Q: The target is SWAP1, a SURP RNA-binding domain protein from Arabidopsis thaliana: LPADVAMELNGVLGNLNGTKESIKSAKIWFMQRSPFAPALAEALRDRVFAMDDSDRQMHIVYLANDILFDSLQRRTNLHEFDNEALAFRPILGSMLGRIYHFPQNKEENQSRLEKILQFWASKEVFDQDTISSLEKEMKSGP

The starting antibody Fv is: VH: QVQLQESGPGLVKPSQTLSLTCTVSGYSFTDYYIHWVRQAPGQGLEWMGSINPNSGSTSYNQKFKDRLTISKDTSKNQVVLTMTNMDPVDTATYYCARDLWFGEYYFDYWGHGTLVTVSS VL: DIVMTQTPLSLPVTPGEPASISCRASQSVSSYLAWYQQKPGQAPRLLIYDASNRATGIPPRFSGSGYGTDFTLTINNIESEDAAYYFCQQYDNWPYTFGEGTKVEIK

Here is the predicted structure of the unmutated complex.
Amino acid sequence: LPADVAMELNGVLGNLNGTKESIKSAKIWFMQRSPFAPALAEALRDRVFAMDDSDRQMHIVYLANDILFDSLQRRTNLHEFDNEALAFRPILGSMLGRIYHFPQNKEENQSRLEKILQFWASKEVFDQDTISSLEKEMKSGP
Amino acid sequence: QVQLQESGPGLVKPSQTLSLTCTVSGYSFTDYYIHWVRQAPGQGLEWMGSINPNSGSTSYNQKFKDRLTISKDTSKNQVVLTMTNMDPVDTATYYCARDLWFGEYYFDYWGHGTLVTVSS
Amino acid sequence: DIVMTQTPLSLPVTPGEPASISCRASQSVSSYLAWYQQKPGQAPRLLIYDASNRATGIPPRFSGSGYGTDFTLTINNIESEDAAYYFCQQYDNWPYTFGEGTKVEIK
């Protein structure tokens, strides 16, 4: 990940405050750097692991959700995941698992994460096998 | 049943401060953002701002940023709109509406609206 | 701000006829567009989201289409209860913006 992109990412994540405006602005920034999507997705997962505030962790999940929906609308082959879906798939299970087992707001966040997985299934962001894998990894922890 | 209900004064004098309350029921307060949208008589709808039900963080339409405050009271399932320095052009029906906290930016339920008239 | 332009602003109809309302965005909003119905004295009601998906409980005579800048709400087989104000909303970029609305009236 280039140093200037990494520095910009730190600024973008510092501006996340849970408003839909801040999340959408961060998504726009992310989508403009689509060639770096795998490295950026990994950096988001790493940031969730480093955080000690579950509200801020959830803001990153909201960001990932926005990215996945923007990329879904651009998907050209229903049988293949788009670039961003492929970038997030390997890191989502551990990212969600970190929050699922985090002690702050645990019950509320577990409910929210389960709702998000069902939402992704219902919108076909990922196929059902992938959703089942993500749910299993999330519940069993990293 | 999901319900959103606006309440507040129907008449406000110019330069005074408006305070409106949106009370919600029939769903979990923290699952949905609350937005305020207004509609002047005979005109279209105008988005004013929103609040995150968990953090209290707000987004405001730039047009209103200097006069508008949106706040919440989680224990009462309420969101409050406060707008200062009211002017007759602010005469409108004010609605609260909800959108899902993740992934969706459109409003599935609206309140019935409350008419606020600004005149001497 | 993204400007949403609706046409026509007034649409007289006869029951049983189809009707179409156009919404044009000043820049692409992809499929991030909703349609609402507002009957006199009532709150707005969501009809269509993501350009073409009917909301729960909306009759199939309502349909939406379009992508990018040009969107259409189609009401097949107009019923007298469809007399209402209809408007589009984009949610691609802040602030949310609405079309000026179309008043559908029974002739």

Where do they meet?

A: At a mostly helical site, with a loop at Asn17 to Thr19, nearby Lys20, and a hydrophobic patch of Tyr62, Ile116 and Phe119 beside Arg112 and Lys115. Antibody residues are labelled heavy or light and numbered sequentially along each chain; all others are the target's. Every structure and outcome here is computed, not measured.

Q: Is light tyrosine 32 to lysine affinity-enhancing, affinity-reducing or neutral?

A: Affinity-reducing, as predicted. A hydrogen bond to Gln73 replaces ring packing against it, and heavy Glu104 loses contact with Lys20 and Phe119. The ring probably seats this edge better.

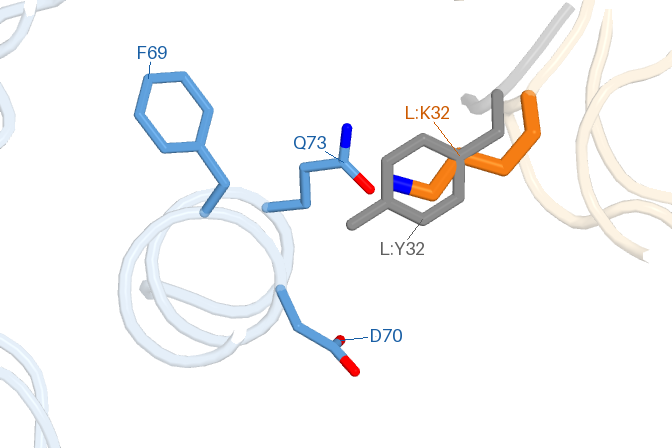
Light tyrosine 32 to lysine near target Gln73, with the old side chain gray, the new orange and target residues blue. The close-ups each come from a single predicted structure, whose polar contacts are dashed; only those that persist from model to model count as bonds in the text.

Q: Would heavy asparagine 54 to serine, serine 55 to glycine and tryptophan 101 to histidine bind less well?

A: No, about as well in the model, so the start stays. Heavy His101 hydrogen-bonds to Tyr62 but gives up Met58, Arg112 and Ile116. A new salt bridge from heavy Asp31 to Arg112 may compensate.

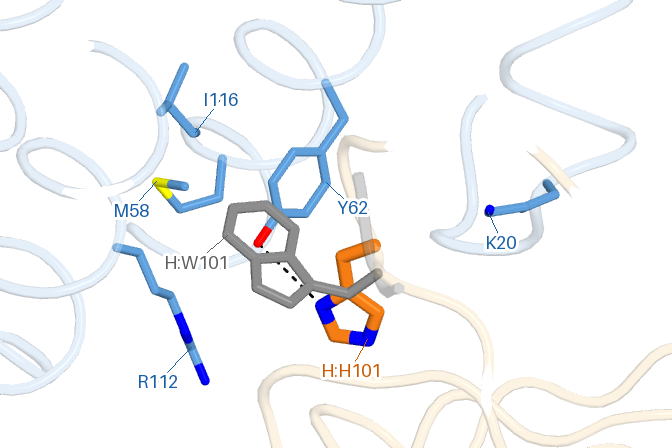
Heavy tryptophan 101 to histidine, near target Met58, Tyr62 and Ile116.

Q: Is binding diminished by heavy tryptophan 101 to isoleucine, with light tryptophan 94 to lysine and tyrosine 96 to tryptophan?

A: Yes, predicted binding falls sharply. The swaps remove rings that rested against Tyr62 and Lys20, but no reliable structure emerges to show the cause.

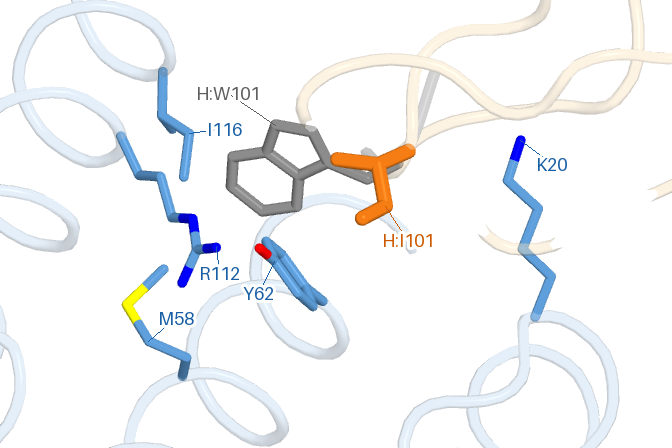
Heavy tryptophan 101 to isoleucine, with target Tyr62 and Ile116.

Q: Keep, cut or indifferent: heavy asparagine 54 to aspartate and tryptophan 101 to tyrosine?

A: Cut; modelled binding worsens greatly. Both original residues contacted Arg112, but this candidate's placement is too uncertain to blame either swap.

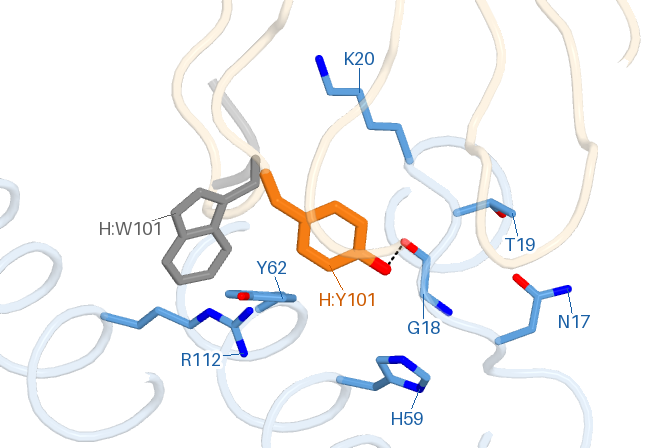
Heavy tryptophan 101 to tyrosine, with target Tyr62 and Arg112.

Q: How do heavy asparagine 54 to serine, serine 55 to glycine and leucine 100 to tyrosine affect affinity?

A: The predicted effect is neutral, so the start stays. Heavy position 100 bonds to Lys20 through its backbone either way, which may explain the tolerance. Heavy Ser54 lets go of Arg112, while heavy Thr30 picks it up.

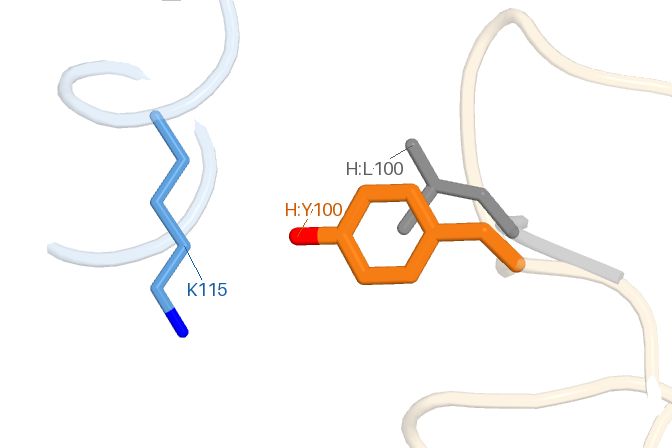
Heavy leucine 100 to tyrosine, near target Lys115.

Q: How would you classify heavy asparagine 54 to serine, serine 55 to glycine and tryptophan 101 to phenylalanine?

A: Affinity-enhancing by prediction, making it the best design so far. Heavy Phe101 trades Met58 for Lys115 and retains Tyr62, Arg112 and Ile116, while heavy Thr30, Asp31 and Ser54 engage Arg112. The histidine candidate differs only at heavy 101, suggesting that a nonpolar ring suits this patch better.

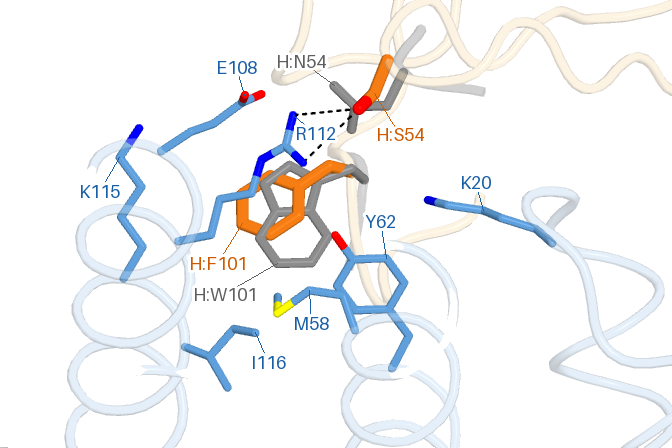
Heavy tryptophan 101 to phenylalanine and asparagine 54 to serine, near target Tyr62 and Arg112.

Q: Would heavy phenylalanine 101 to tyrosine and glycine 103 to serine bind less well than that?

A: Yes, less well in the model. Heavy Tyr101 bonds to the Arg112 backbone but loses Lys115 and Ile116, while heavy Ser103 meets Phe119. The ring's added hydroxyl may disturb packing, though neither swap is isolated.

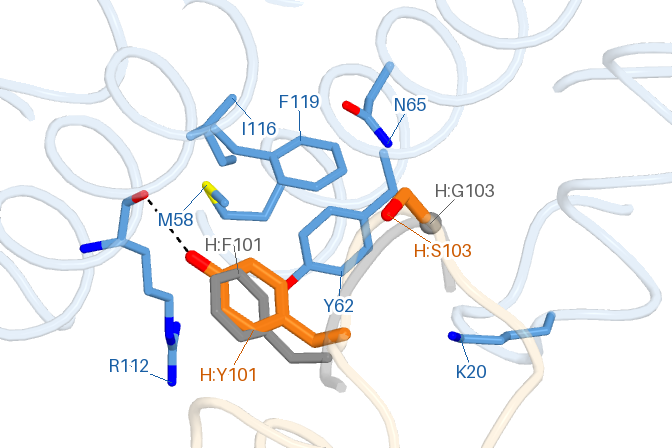
Heavy phenylalanine 101 to tyrosine and glycine 103 to serine, near target Tyr62 and Phe119.

Q: Do heavy tyrosine 33 to aspartate and phenylalanine 102 to tyrosine, with light tyrosine 49 to serine, diminish binding?

A: Yes, predicted binding is diminished. Heavy Tyr33 bonded to the Gly18 backbone and lay against Lys20, which aspartate only grazes. That loss seems the likeliest cause, since heavy Tyr102 still covers the hydrophobic patch and light 49 remains peripheral.

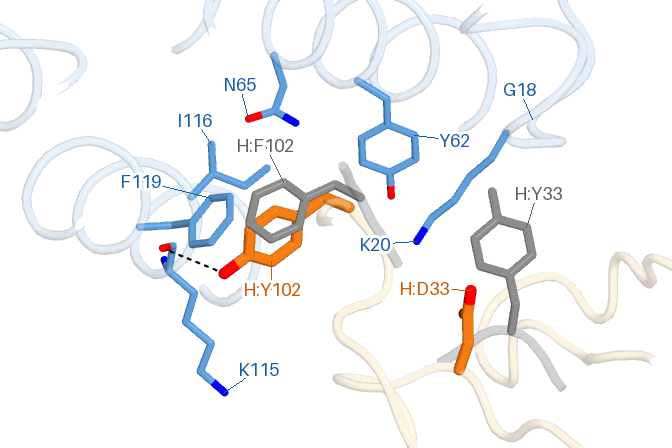
Heavy phenylalanine 102 to tyrosine and tyrosine 33 to aspartate, near target Gly18, Lys20 and Phe119.

Q: What is your call on heavy phenylalanine 101 to tyrosine with light asparagine 93 to glutamate?

A: Cut; computed binding worsens. Heavy Tyr101 holds only Tyr62, while light 93 merely brushes Lys24 either way. Suspicion again falls on the hydroxyl.

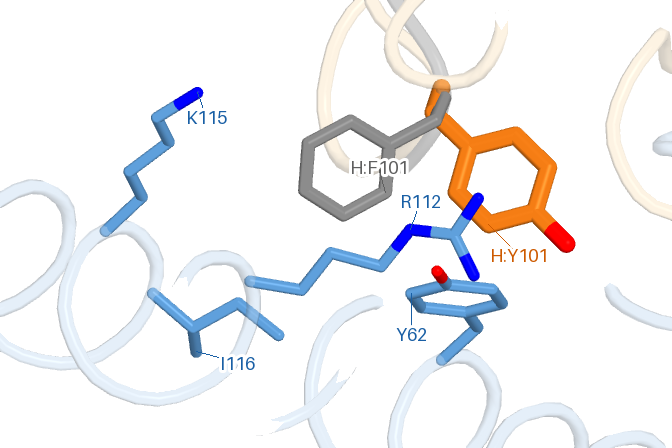
Heavy phenylalanine 101 to tyrosine, near target Tyr62, Lys115 and Ile116.

Q: Enhancing, neutral or detrimental: heavy serine 28 to aspartate and serine 57 to aspartate, with light tryptophan 94 to phenylalanine?

A: Enhancing, as modelled, and all three carry forward. Heavy Asp57 adds a hydrogen bond to the Gly18 backbone, light Phe94 keeps Lys20 and Glu21 while releasing Lys24, and heavy Asp28 makes no lasting contact. The credit cannot be divided.

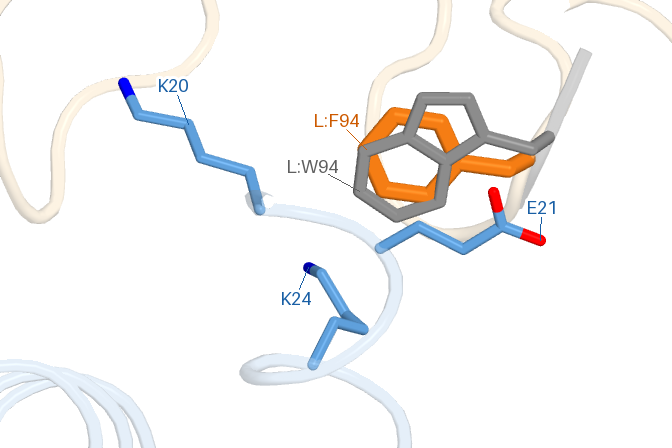
Light tryptophan 94 to phenylalanine, near target Lys20, Glu21 and Lys24.

Q: How do you classify heavy serine 54 to arginine, aspartate 57 to glutamine and glutamate 104 to glutamine, with light serine 30 to aspartate and aspartate 92 to glutamate?

A: Predicted to be affinity-enhancing, so this becomes the best design so far. Heavy Arg54 reaches beyond the serine, forming salt bridges with Asp55 and Glu108 and a hydrogen bond to Asn109. Light Asp30 newly pairs with Arg74. These gains may outweigh nearby like charges, Arg112 and Asp70 respectively, and the hydrogen bonds lost at heavy 57 and light 92. Heavy Gln104 keeps Lys20 but leaves Phe119.

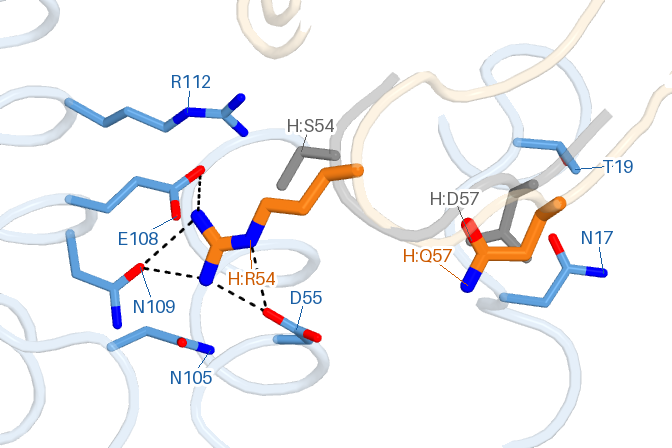
Heavy serine 54 to arginine and aspartate 57 to glutamine, near target Asn17, Asp55 and Glu108.

Q: Would heavy glycine 103 to serine, with light aspartate 30 to serine and asparagine 53 to aspartate, bind less well?

A: No, about as well by prediction, and it is not adopted. The light chain exchanges its Arg74 salt bridge for one with Lys123, perhaps an even trade. Heavy Ser103 gains Phe119 and a backbone bond to Lys20 as heavy Gln104 loses its own.

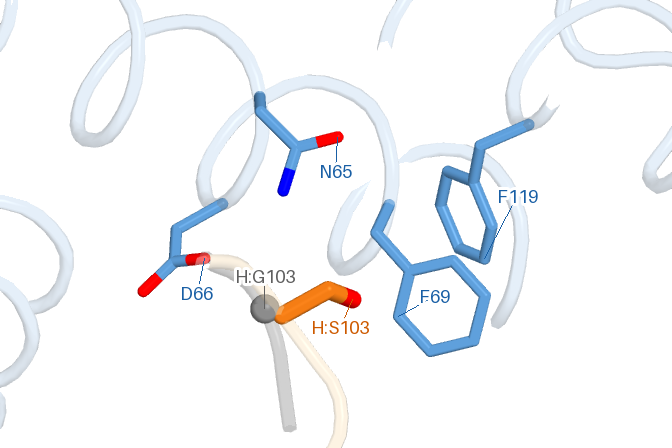
Heavy glycine 103 to serine, near target Asn65, Asp66 and Phe119.

Q: Is binding diminished by heavy glutamine 104 to tyrosine?

A: Yes, greatly, in the model. The backbone bond to Lys20 survives and the ring gains Phe119, so local contacts don't explain it. Elsewhere, heavy Arg54 loses Asn109 and heavy Ser59 loses Thr19 and Glu21, hinting that the bulk shifts the antibody.

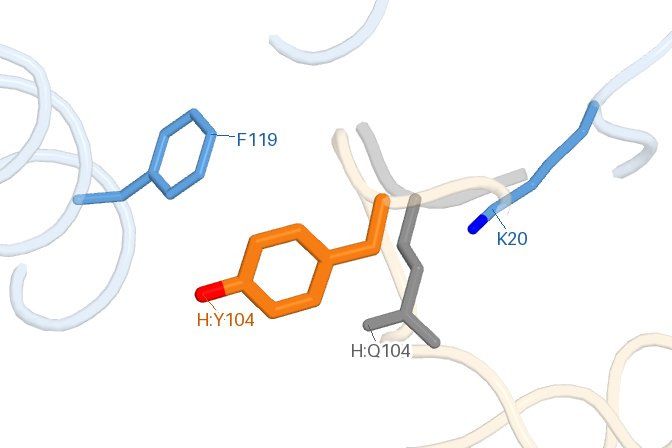
Heavy glutamine 104 to tyrosine, near target Lys20 and Phe119.

Q: Keep, cut or indifferent: heavy asparagine 52 to glutamine, with light aspartate 30 to serine and asparagine 53 to aspartate?

A: Indifferent; expected binding is flat, so nothing carries forward. Heavy Gln52 bonds to the backbone of Asn17 instead of Gly18, and Lys123 again replaces Arg74 as a salt-bridge partner. Gains and losses apparently balance.

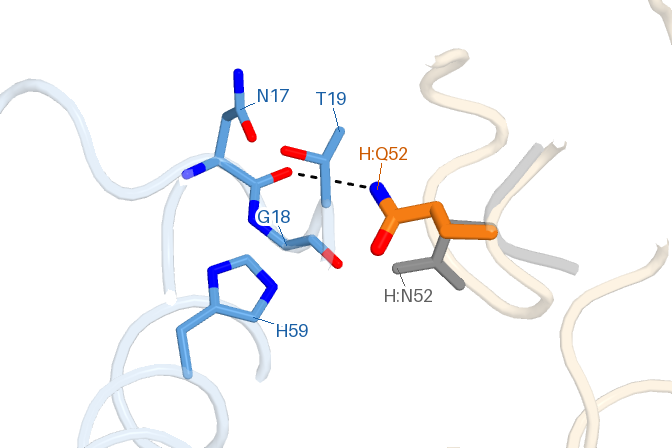
Heavy asparagine 52 to glutamine, near target Asn17 and Gly18.

Q: What is the effect of heavy glutamine 57 to asparagine and phenylalanine 101 to serine?

A: Detrimental to predicted affinity. Heavy Asn57 adds a bond to the Asn17 backbone, but heavy Ser101 retains only Tyr62 and is probably too small to fill the ring's place.

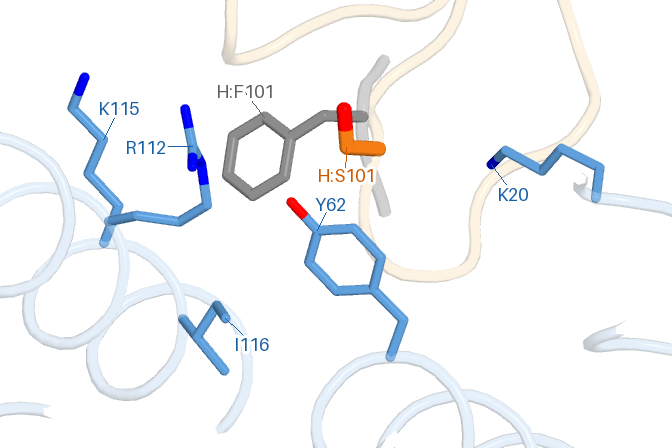
Heavy phenylalanine 101 to serine, near target Tyr62, Arg112 and Ile116.

Q: Which design is best overall?

A: The candidate that introduces heavy Arg54, predicted to bind far better than the start: VH: QVQLQESGPGLVKPSQTLSLTCTVSGYDFTDYYIHWVRQAPGQGLEWMGSINPRGGQTSYNQKFKDRLTISKDTSKNQVVLTMTNMDPVDTATYYCARDLFFGQYYFDYWGHGTLVTVSS VL: DIVMTQTPLSLPVTPGEPASISCRASQSVDSYLAWYQQKPGQAPRLLIYDASNRATGIPPRFSGSGYGTDFTLTINNIESEDAAYYFCQQYENFPYTFGEGTKVEIK

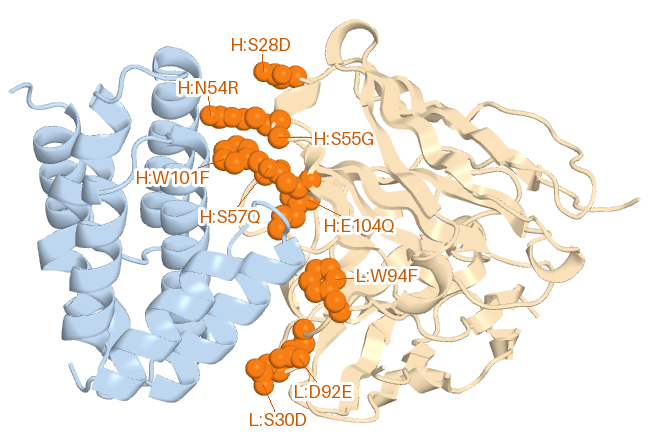
The final complex, with the target pale blue, the antibody pale orange and changed side chains as orange spheres.

Q: What does this target want from a binder?

A: The predictions favor phenylalanines at heavy 101 and 102 against the hydrophobic patch. Around Lys20 they favor the negative charge of heavy Asp99 and the rings of heavy Tyr33, heavy Tyr105 and light Phe94. At the rim they favor complementary charges: heavy Asp31 for Arg112 and Lys115, heavy Arg54 for Asp55 and Glu108, and a light-chain aspartate for Arg74 or Lys123. They argue against tyrosine at heavy 104 and, less certainly because other swaps come along, against aspartate at heavy 33 and tyrosine, serine or isoleucine at heavy 101.